Side-chain replacements in a nanobody against a bacterial DUF4440 protein

The surface covered by the nanobody was mainly one helix of the target, a bacterial DUF4440 domain-containing protein. Alanines and a leucine gave it a low, nonpolar face, with a glutamate and a histidine alongside and a loop at its end.

Target sequence: MTVFDQLRRLEPIFHTPAFGRTLDDFARRMTDDYWEVGASGTRYGRAEILAHLAASPPVDAGQAGWALSEAGIAELGGGTYLFTYALTQGGRRTRRATLWVRAGDDWQIRYHQGTLCGRASSSQL

Starting nanobody (VHH) sequence: QVQLQESGGGLVQAGGSLRLSCAASGNTERLKVMGWYRQAPGKEREFVAAITRGLVAQYADSVKGRFTISRDNAKNTVYLQMNSLKPEDTAVYYCASLFDEYWGQGTQVTVSS

Computed backbone of the complex, before any changes:
């Protein structure tokens, strides 16, 4: 299985069975210094995201009918990969970037960013 | 629509303890994750602790083992018990509703050496 295929199975992060299902699973998927930027521009650290996940368990992306498209990968060296895609969640479309790092024979996330895509209608802003 | 009010700050000697309180009022039904941030002079605001409505807590590494967050859902109040305080804990402490972007006005904590 290619690195692309391995990472594609894990995306969207938190929302696939392969990524994990429990809070402990999520914690193991994140580097100690993991952080992200939400679509609002707000920065969140590892502990903040784990608190959110505990309060609002993630839905399964497949069952929610989310569509992942335009996926791409770049090897950055040192076992680090940039995985990028567009994600459609109902009427909301974002572009996502995840920095993945190898952890033995598995993967952890180091950074994630979501950005609202261009306007298809006013309701999607 | 939500107001957050901190209390319990003050001056304490290193090694001492303080207990902060954060009372929430208004439309509090949406406050799933409450927590504390702090900001020391000349530094960026940093995460301290958070607790869910289901009472699951998360802590910054710098305070783990010394601080305890707790929550009384019936009173819409969150507490931060701060033990073994160090001068490095000196900051303005802000109560927040994480991800809903409600913030308190802050309470000063000063730890003297």
């Amino acid at each position: 299985m290619t690195v692309f295929d391995q990472l594609r199975r894990l995306e969207p992060i938190f929302h696939t069975p392969a990524f994990g299902r429990t809070l402990d699973d999520f914690a193991r998927r994140m580097t100690d210094d993991y952080w992200e930027v939400g679509a609002s521009g707000t920065r969140y650290g590892r502990a903040e995201i784990l608190a959110h996940l505990a309060a609002s368990p993630p839905v399964d992306a497949g069952q929610a009918g989310w569509a992942l498209s335009e996926a791409g990968i770049a090897e950055l060296g040192g076992g680090t990969y940039l995985f990028t895609y567009a994600l459609t969640q109902g009427g909301r479309r974002t572009r996502r970037a995840t920095l993945w790092v190898r952890a033995g024979d598995d993967w952890q996330i180091r950074y994630h960013q979501g950005t609202l895509c261009g306007r298809a209608s006013s309701s999607q802003l | 629509q939500v107001q957050l009010q901190e209390s319990g700050g003050g001056l304490v000697q290193a090694g001492g303890s303080l207990r902060l309180s954060c009372a929430a009022s208004g439309n509090t039904e949406r406050l799933k994750v409450m927590g504390w941030y702090r900001q020391a002079p000349g530094k960026e605001r940093e995460f301290v602790a958070a607790i869910t409505r289901g009472l699951v807590a998360q802590y910054a590494d710098s305070v783990k083992g010394r601080f305890t967050i707790s929550r009384d859902n019936a009173k819409n109040t969150v507490y931060l018990q701060m033990n073994s305080l160090k001068p490095e804990d000196t900051a303005v402490y802000y109560c927040a509703s994480l991800f809903d972007e409600y913030w308190g006005q802050g309470t000063q904590v000063t730890v003297s050496s």

Residues are numbered sequentially along each chain, without an antibody numbering scheme. All structures were predicted, and every change in binding was a model's assessment of them rather than a measurement.

At the start, the binder's framework Tyr37 hydrogen-bonded to target Glu48, and its Phe47 lay against Ala47 and Glu48. Val33 in CDR1 and Thr52, Val56 and Gln58 in CDR2 lined the helix, while Leu98 and Phe99 in CDR3 gathered around Glu48. Each mutant carried one replacement and was compared with the incumbent, the best design up to then.

V56K, in CDR2, was predicted to be severely damaging. Valine had rested on target Ala54, whereas the lysine mutant could not be placed on the target with confidence. A long, charged side chain may have suited this nonpolar spot poorly, but there were no dependable new contacts to confirm that.

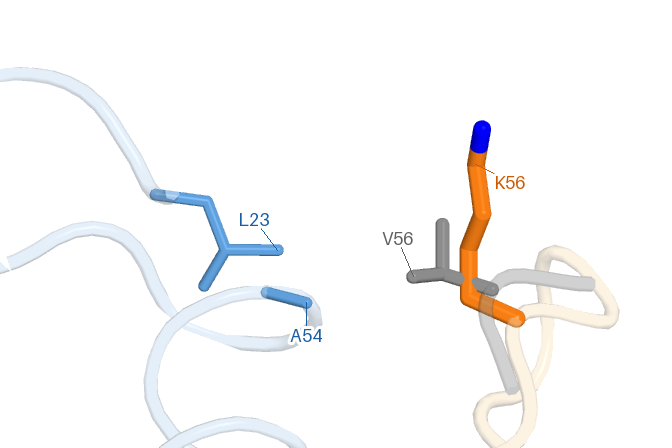
V56K beside target Leu23 and Ala54, with the old side chain in gray, the new one in orange and target residues in blue. In every panel, a dashed line is a polar contact in that particular model; the text follows the consensus of the predictions, so the two can differ.

E101G, in CDR3, was predicted to be advantageous and became the incumbent. Glutamate had only grazed target Ser40 and Thr42, and glycine made no consistent contact. The contacts did not explain the gain, though shedding an unpaired charge or loosening the loop might have helped.

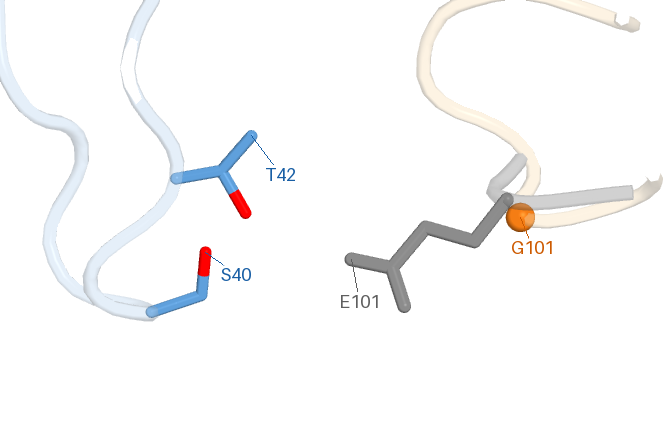
E101G with target Ser40 and Thr42.

For Q58F, in CDR2, the prediction was advantageous. Glutamine had lain against target Ala47, Leu50 and Ala51. Phenylalanine kept Leu50 and Ala51 and extended to Leu23 and Ala54, while binder Val56 lost its contact with Ala54. A broad ring probably covered this patch of leucines and alanines better than a polar amide could. The incumbent now carried E101G and Q58F.

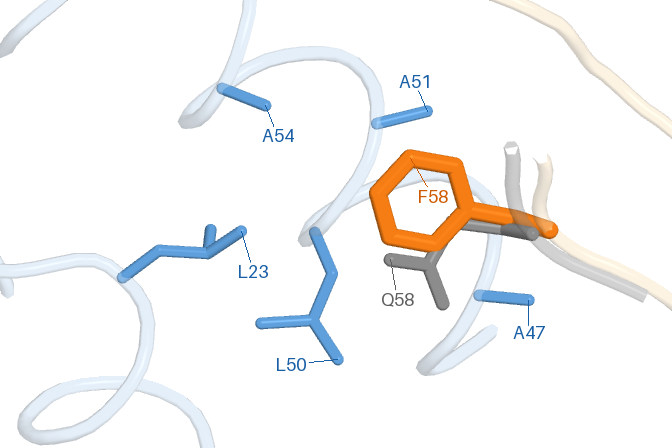
Q58F among target Leu23, Ala47, Leu50, Ala51 and Ala54.

K32I, in CDR1, was predicted to be damaging. Lysine had brushed target Ala55 and Ser56 at the end of the helix. Isoleucine sat more firmly on Ala55, but a salt bridge between binder Glu44 and target Arg43 disappeared. The added nonpolar contact apparently did not make up for changes elsewhere.

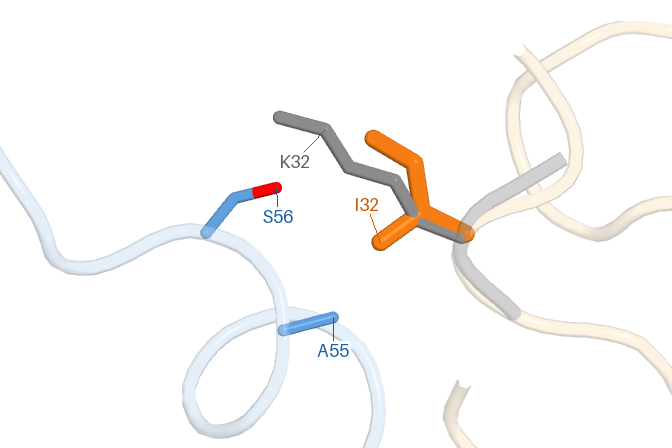
K32I near target Ala55 and Ser56.

The CDR2 replacement F58V came out as damaging in the prediction. Valine touched target Ala47 and Ala51 but gave up the ring's contacts with Leu23, Leu50 and Ala54, presumably because it was too short. Binder Thr52 picked up Ala51, and the salt bridge to target Arg43 was lost.

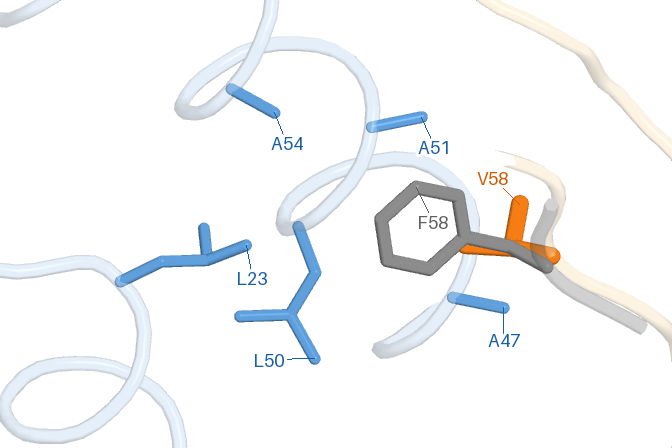
F58V with target Leu23, Ala47, Leu50, Ala51 and Ala54.

F58M was predicted to be tolerated, leaving the incumbent in place. Methionine lay on target Ala47, Leu50 and Ala51 without reaching Leu23, and binder Val56 took back Ala54. Its flexible, nonpolar chain may have moulded to the helix well enough to stand in for the ring.

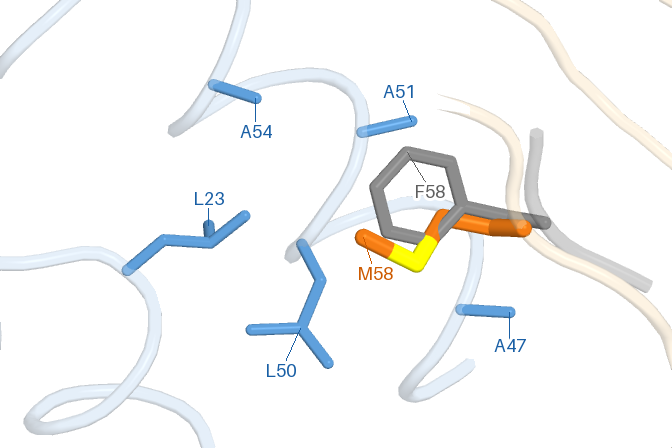
F58M against target Leu23, Ala47, Leu50, Ala51 and Ala54.

With F58L, the predicted effect was strongly damaging. Leucine traded the ring's hold on target Leu23 and Ala54 for Ala47, and binder Val56 returned to Ala54, just as with methionine. The contacts therefore could not account for the difference. Possibly the forked side chain fitted the shallow surface less well than a flat or unbranched one.

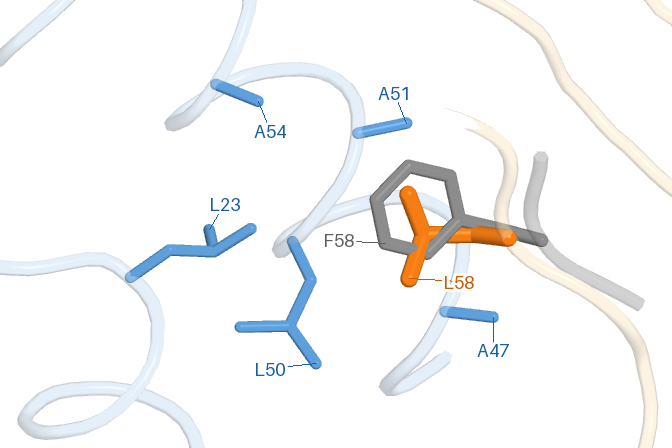
F58L beside target Leu23, Ala47, Leu50, Ala51 and Ala54.

Y59D, the next position along CDR2, was predicted to be tolerated. Tyrosine and aspartate each made only glancing contact with target Ala47, which suggested that this side chain lay too far out for its size or charge to matter much. Tyr59 was retained.

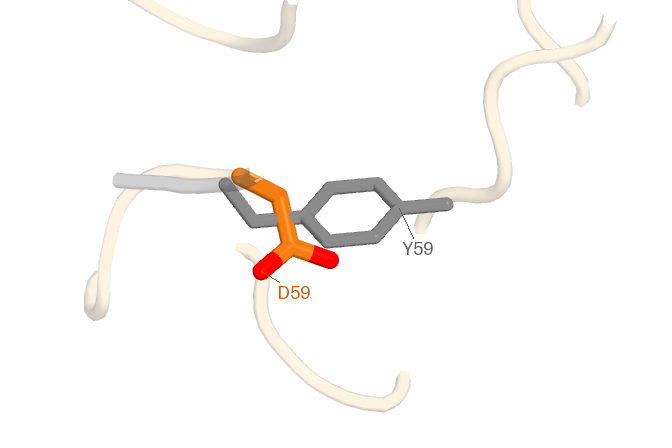
Y59D, with no target residue close enough to be drawn.

The model rated F58R as severely damaging. Arginine lay along target Ala47, Leu50 and Ala51, missing the ring's partners Leu23 and Ala54. Binder Thr52 gained Ala51 and Val56 regained Ala54, but the arginine formed no salt bridge. Its charge was probably costly to hold against a nonpolar patch.

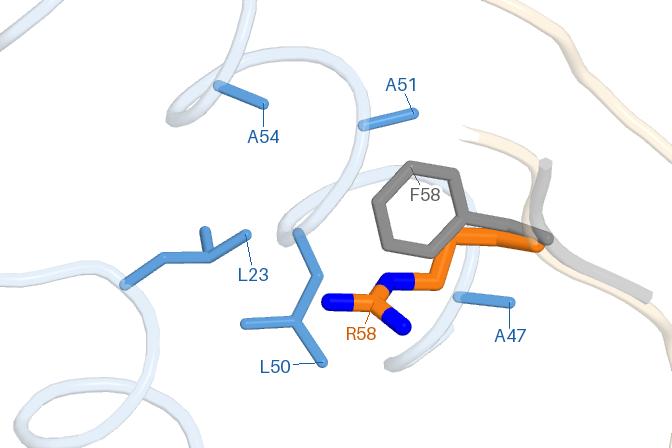
F58R among target Leu23, Ala47, Leu50, Ala51 and Ala54.

K32L, in CDR1, was predicted to be tolerated and did not displace the incumbent. Like lysine, leucine only skimmed target Ala55 and Ser56. The positive charge thus seemed dispensable in this pose, and hydrophobicity alone seemed an unlikely cause of the isoleucine result.

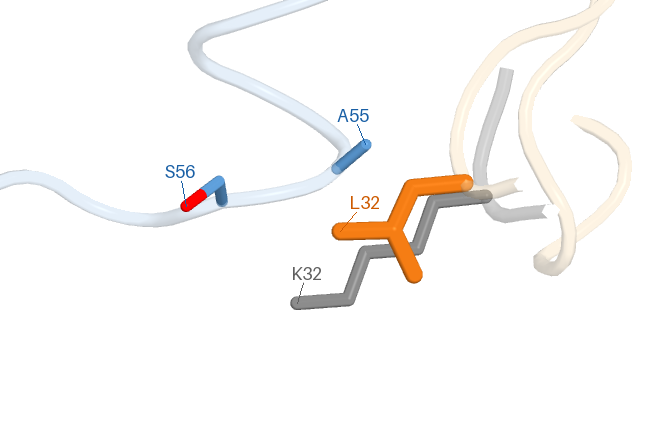
K32L with target Ala55 and Ser56.

At the neighbouring CDR1 position, V33W was predicted to be highly damaging. Valine had sat on target Ala51. Tryptophan kept that contact and added Ala55, but binder Phe99 came away from target Glu48. The bulky indole may have crowded a close-fitting part of the interface.

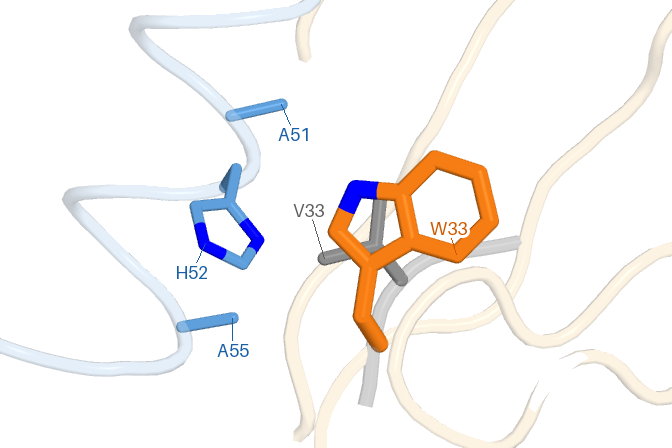
V33W near target Ala51, His52 and Ala55.

L98F, in CDR3, was tolerated according to the prediction. Leucine had rested on target Glu48, whereas phenylalanine met Ala51 and His52 in a shifted pose. Binder Val33 slid from Ala51 to Ala54 and Ala55, Phe99 left target Tyr44, and the salt bridge to Arg43 was lost. Gains and losses appeared to cancel, and Leu98 stayed.

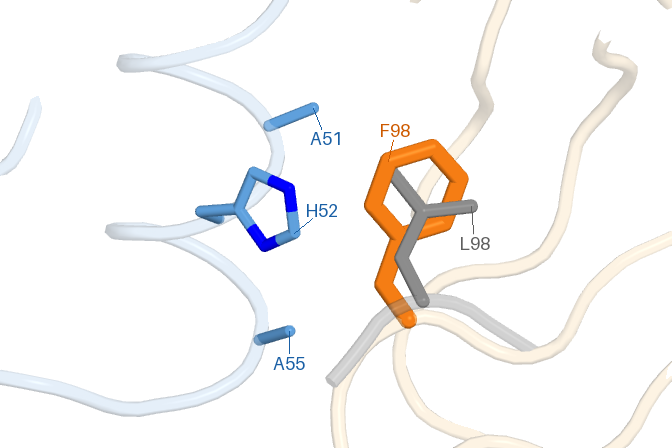
L98F with target Ala51, His52 and Ala55, the old binder laid onto the new pose.

F99Y, also in CDR3, was predicted to be tolerated. Phenylalanine had nestled among target Tyr44, Glu48, Ile49 and His52, but tyrosine left them for Ser56 in the loop. Binder Val33 again moved from Ala51 to Ala54 and Ala55, Leu98 gained Ala51, and the Arg43 salt bridge went. The incumbent stood, although its Phe99 contacts looked replaceable.

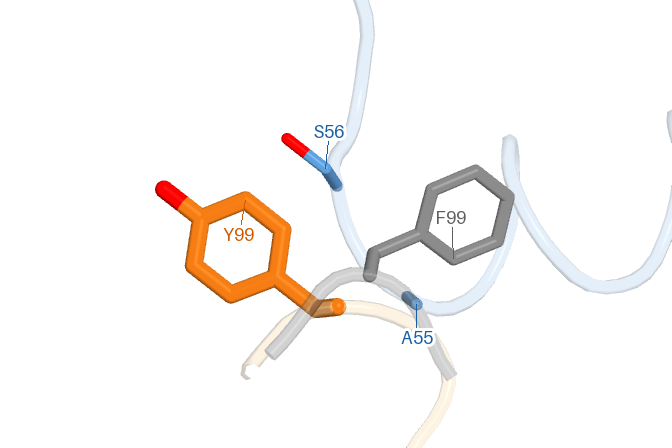
F99Y with target Ala55 and Ser56, the old binder laid onto the new pose.

A strongly damaging effect was predicted for F58P in CDR2. Proline touched only target Ala47 and Ala51, leaving Leu23, Leu50 and Ala54, while binder Thr52 gained Ala51. Besides covering less of the patch, proline lacks a backbone amide hydrogen and may have strained the strand that carried it.

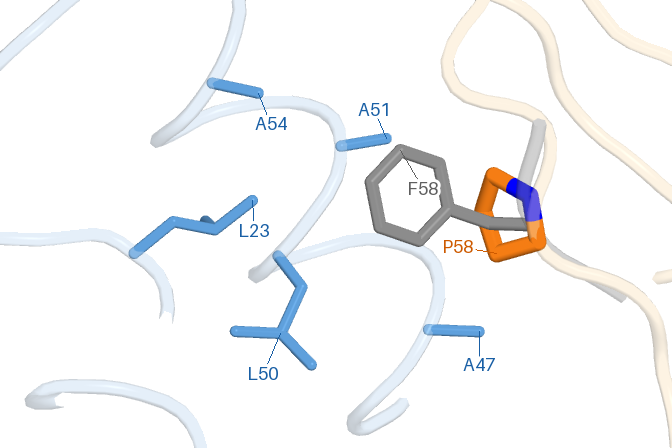
F58P against target Leu23, Ala47, Leu50, Ala51 and Ala54.

F58E was predicted to be severely damaging. Glutamate lay on target Ala47, Leu50 and Ala51 without the ring's reach to Leu23, and binder Val56 took over Ala54. Together with the arginine mutant, this suggested that the patch disfavored a charge of either sign.

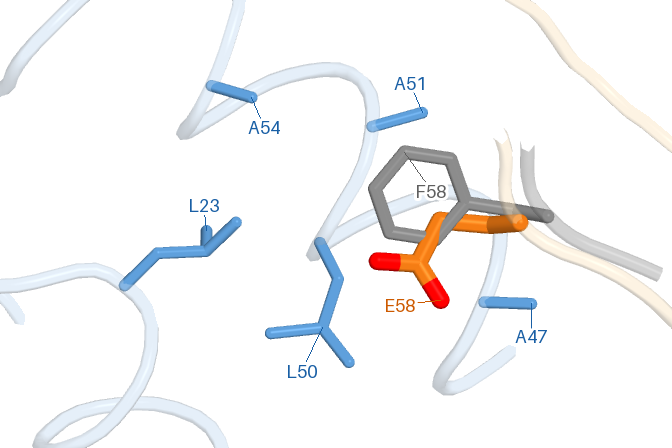
F58E beside target Leu23, Ala47, Leu50, Ala51 and Ala54.

In CDR1, K32V was predicted to be damaging. Valine kept a faint contact with target Ala55 and lost lysine's equally faint one with Ser56, too little to explain the outcome. Valine and isoleucine both branch at the beta carbon, unlike lysine and leucine, so the cost may have lain in the loop's backbone preferences.

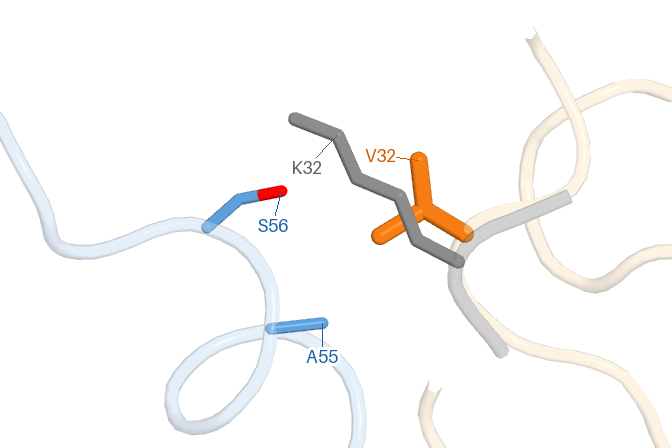
K32V near target Ala55 and Ser56.

F99D, in CDR3, was predicted to be advantageous and became the incumbent. Aspartate abandoned phenylalanine's contacts with target Tyr44, Glu48, Ile49 and His52 and merely brushed Ala55 and Ser56. The pose shifted: binder Lys32 hydrogen-bonded to the backbone of Ala55, Val33 moved from Ala51 to Ala54 and Ala55, and the Arg43 salt bridge was lost. Because Val33 had moved similarly in L98F and F99Y without benefit, the new hydrogen bond was a likelier source of the gain, perhaps along with a polar side chain better suited to an exposed position.

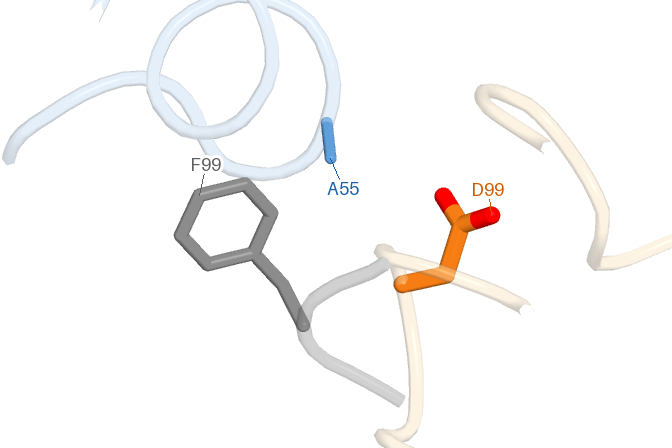
F99D with target Ala55, the old binder laid onto the new pose.

The best design overall carried Q58F, F99D and E101G. It had a confidently modelled interface and was predicted to be highly advantageous relative to the start.

Final nanobody sequence: QVQLQESGGGLVQAGGSLRLSCAASGNTERLKVMGWYRQAPGKEREFVAAITRGLVAFYADSVKGRFTISRDNAKNTVYLQMNSLKPEDTAVYYCASLDDGYWGQGTQVTVSS

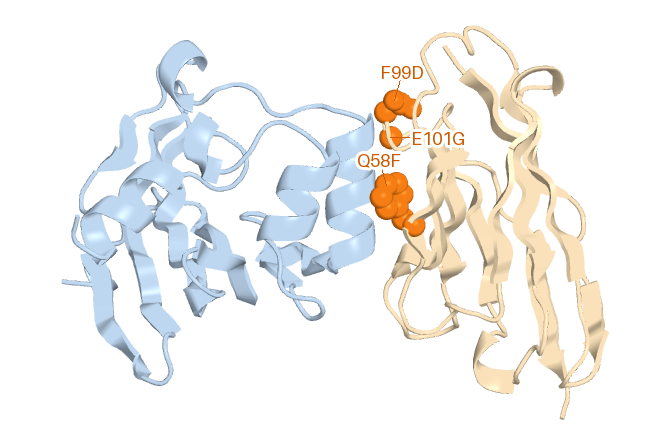
The whole final complex, with the target in pale blue, the binder in pale orange and the side chains that differ from the start as orange spheres.

For this target, the predictions favored close, nonpolar coverage of the helix with polar anchors at its edges. In the final model, binder Phe58 spanned target Leu23, Ala47, Leu50, Ala51 and Ala54, and among its replacements only methionine matched it. Compact Val33 covered Ala54 and Ala55, Leu98 rested on Ala51 and His52, and Phe47 lay over Ala47, Glu48 and Ala51. The hydrogen bonds ran from Tyr37 to target Glu48 and from Lys32 to the Ala55 backbone, though Tyr37 and Phe47 were never varied. In CDR3, aspartate at 99 and glycine at 101 were preferred despite making little or no contact.

The predictions disfavored charged residues, valine, leucine and proline at binder position 58, lysine at 56 and tryptophan at 33, as well as beta-branched residues at 32 in the earlier pose. They rewarded side chains that suited the shallow helical face, and touching more of the target was not enough by itself.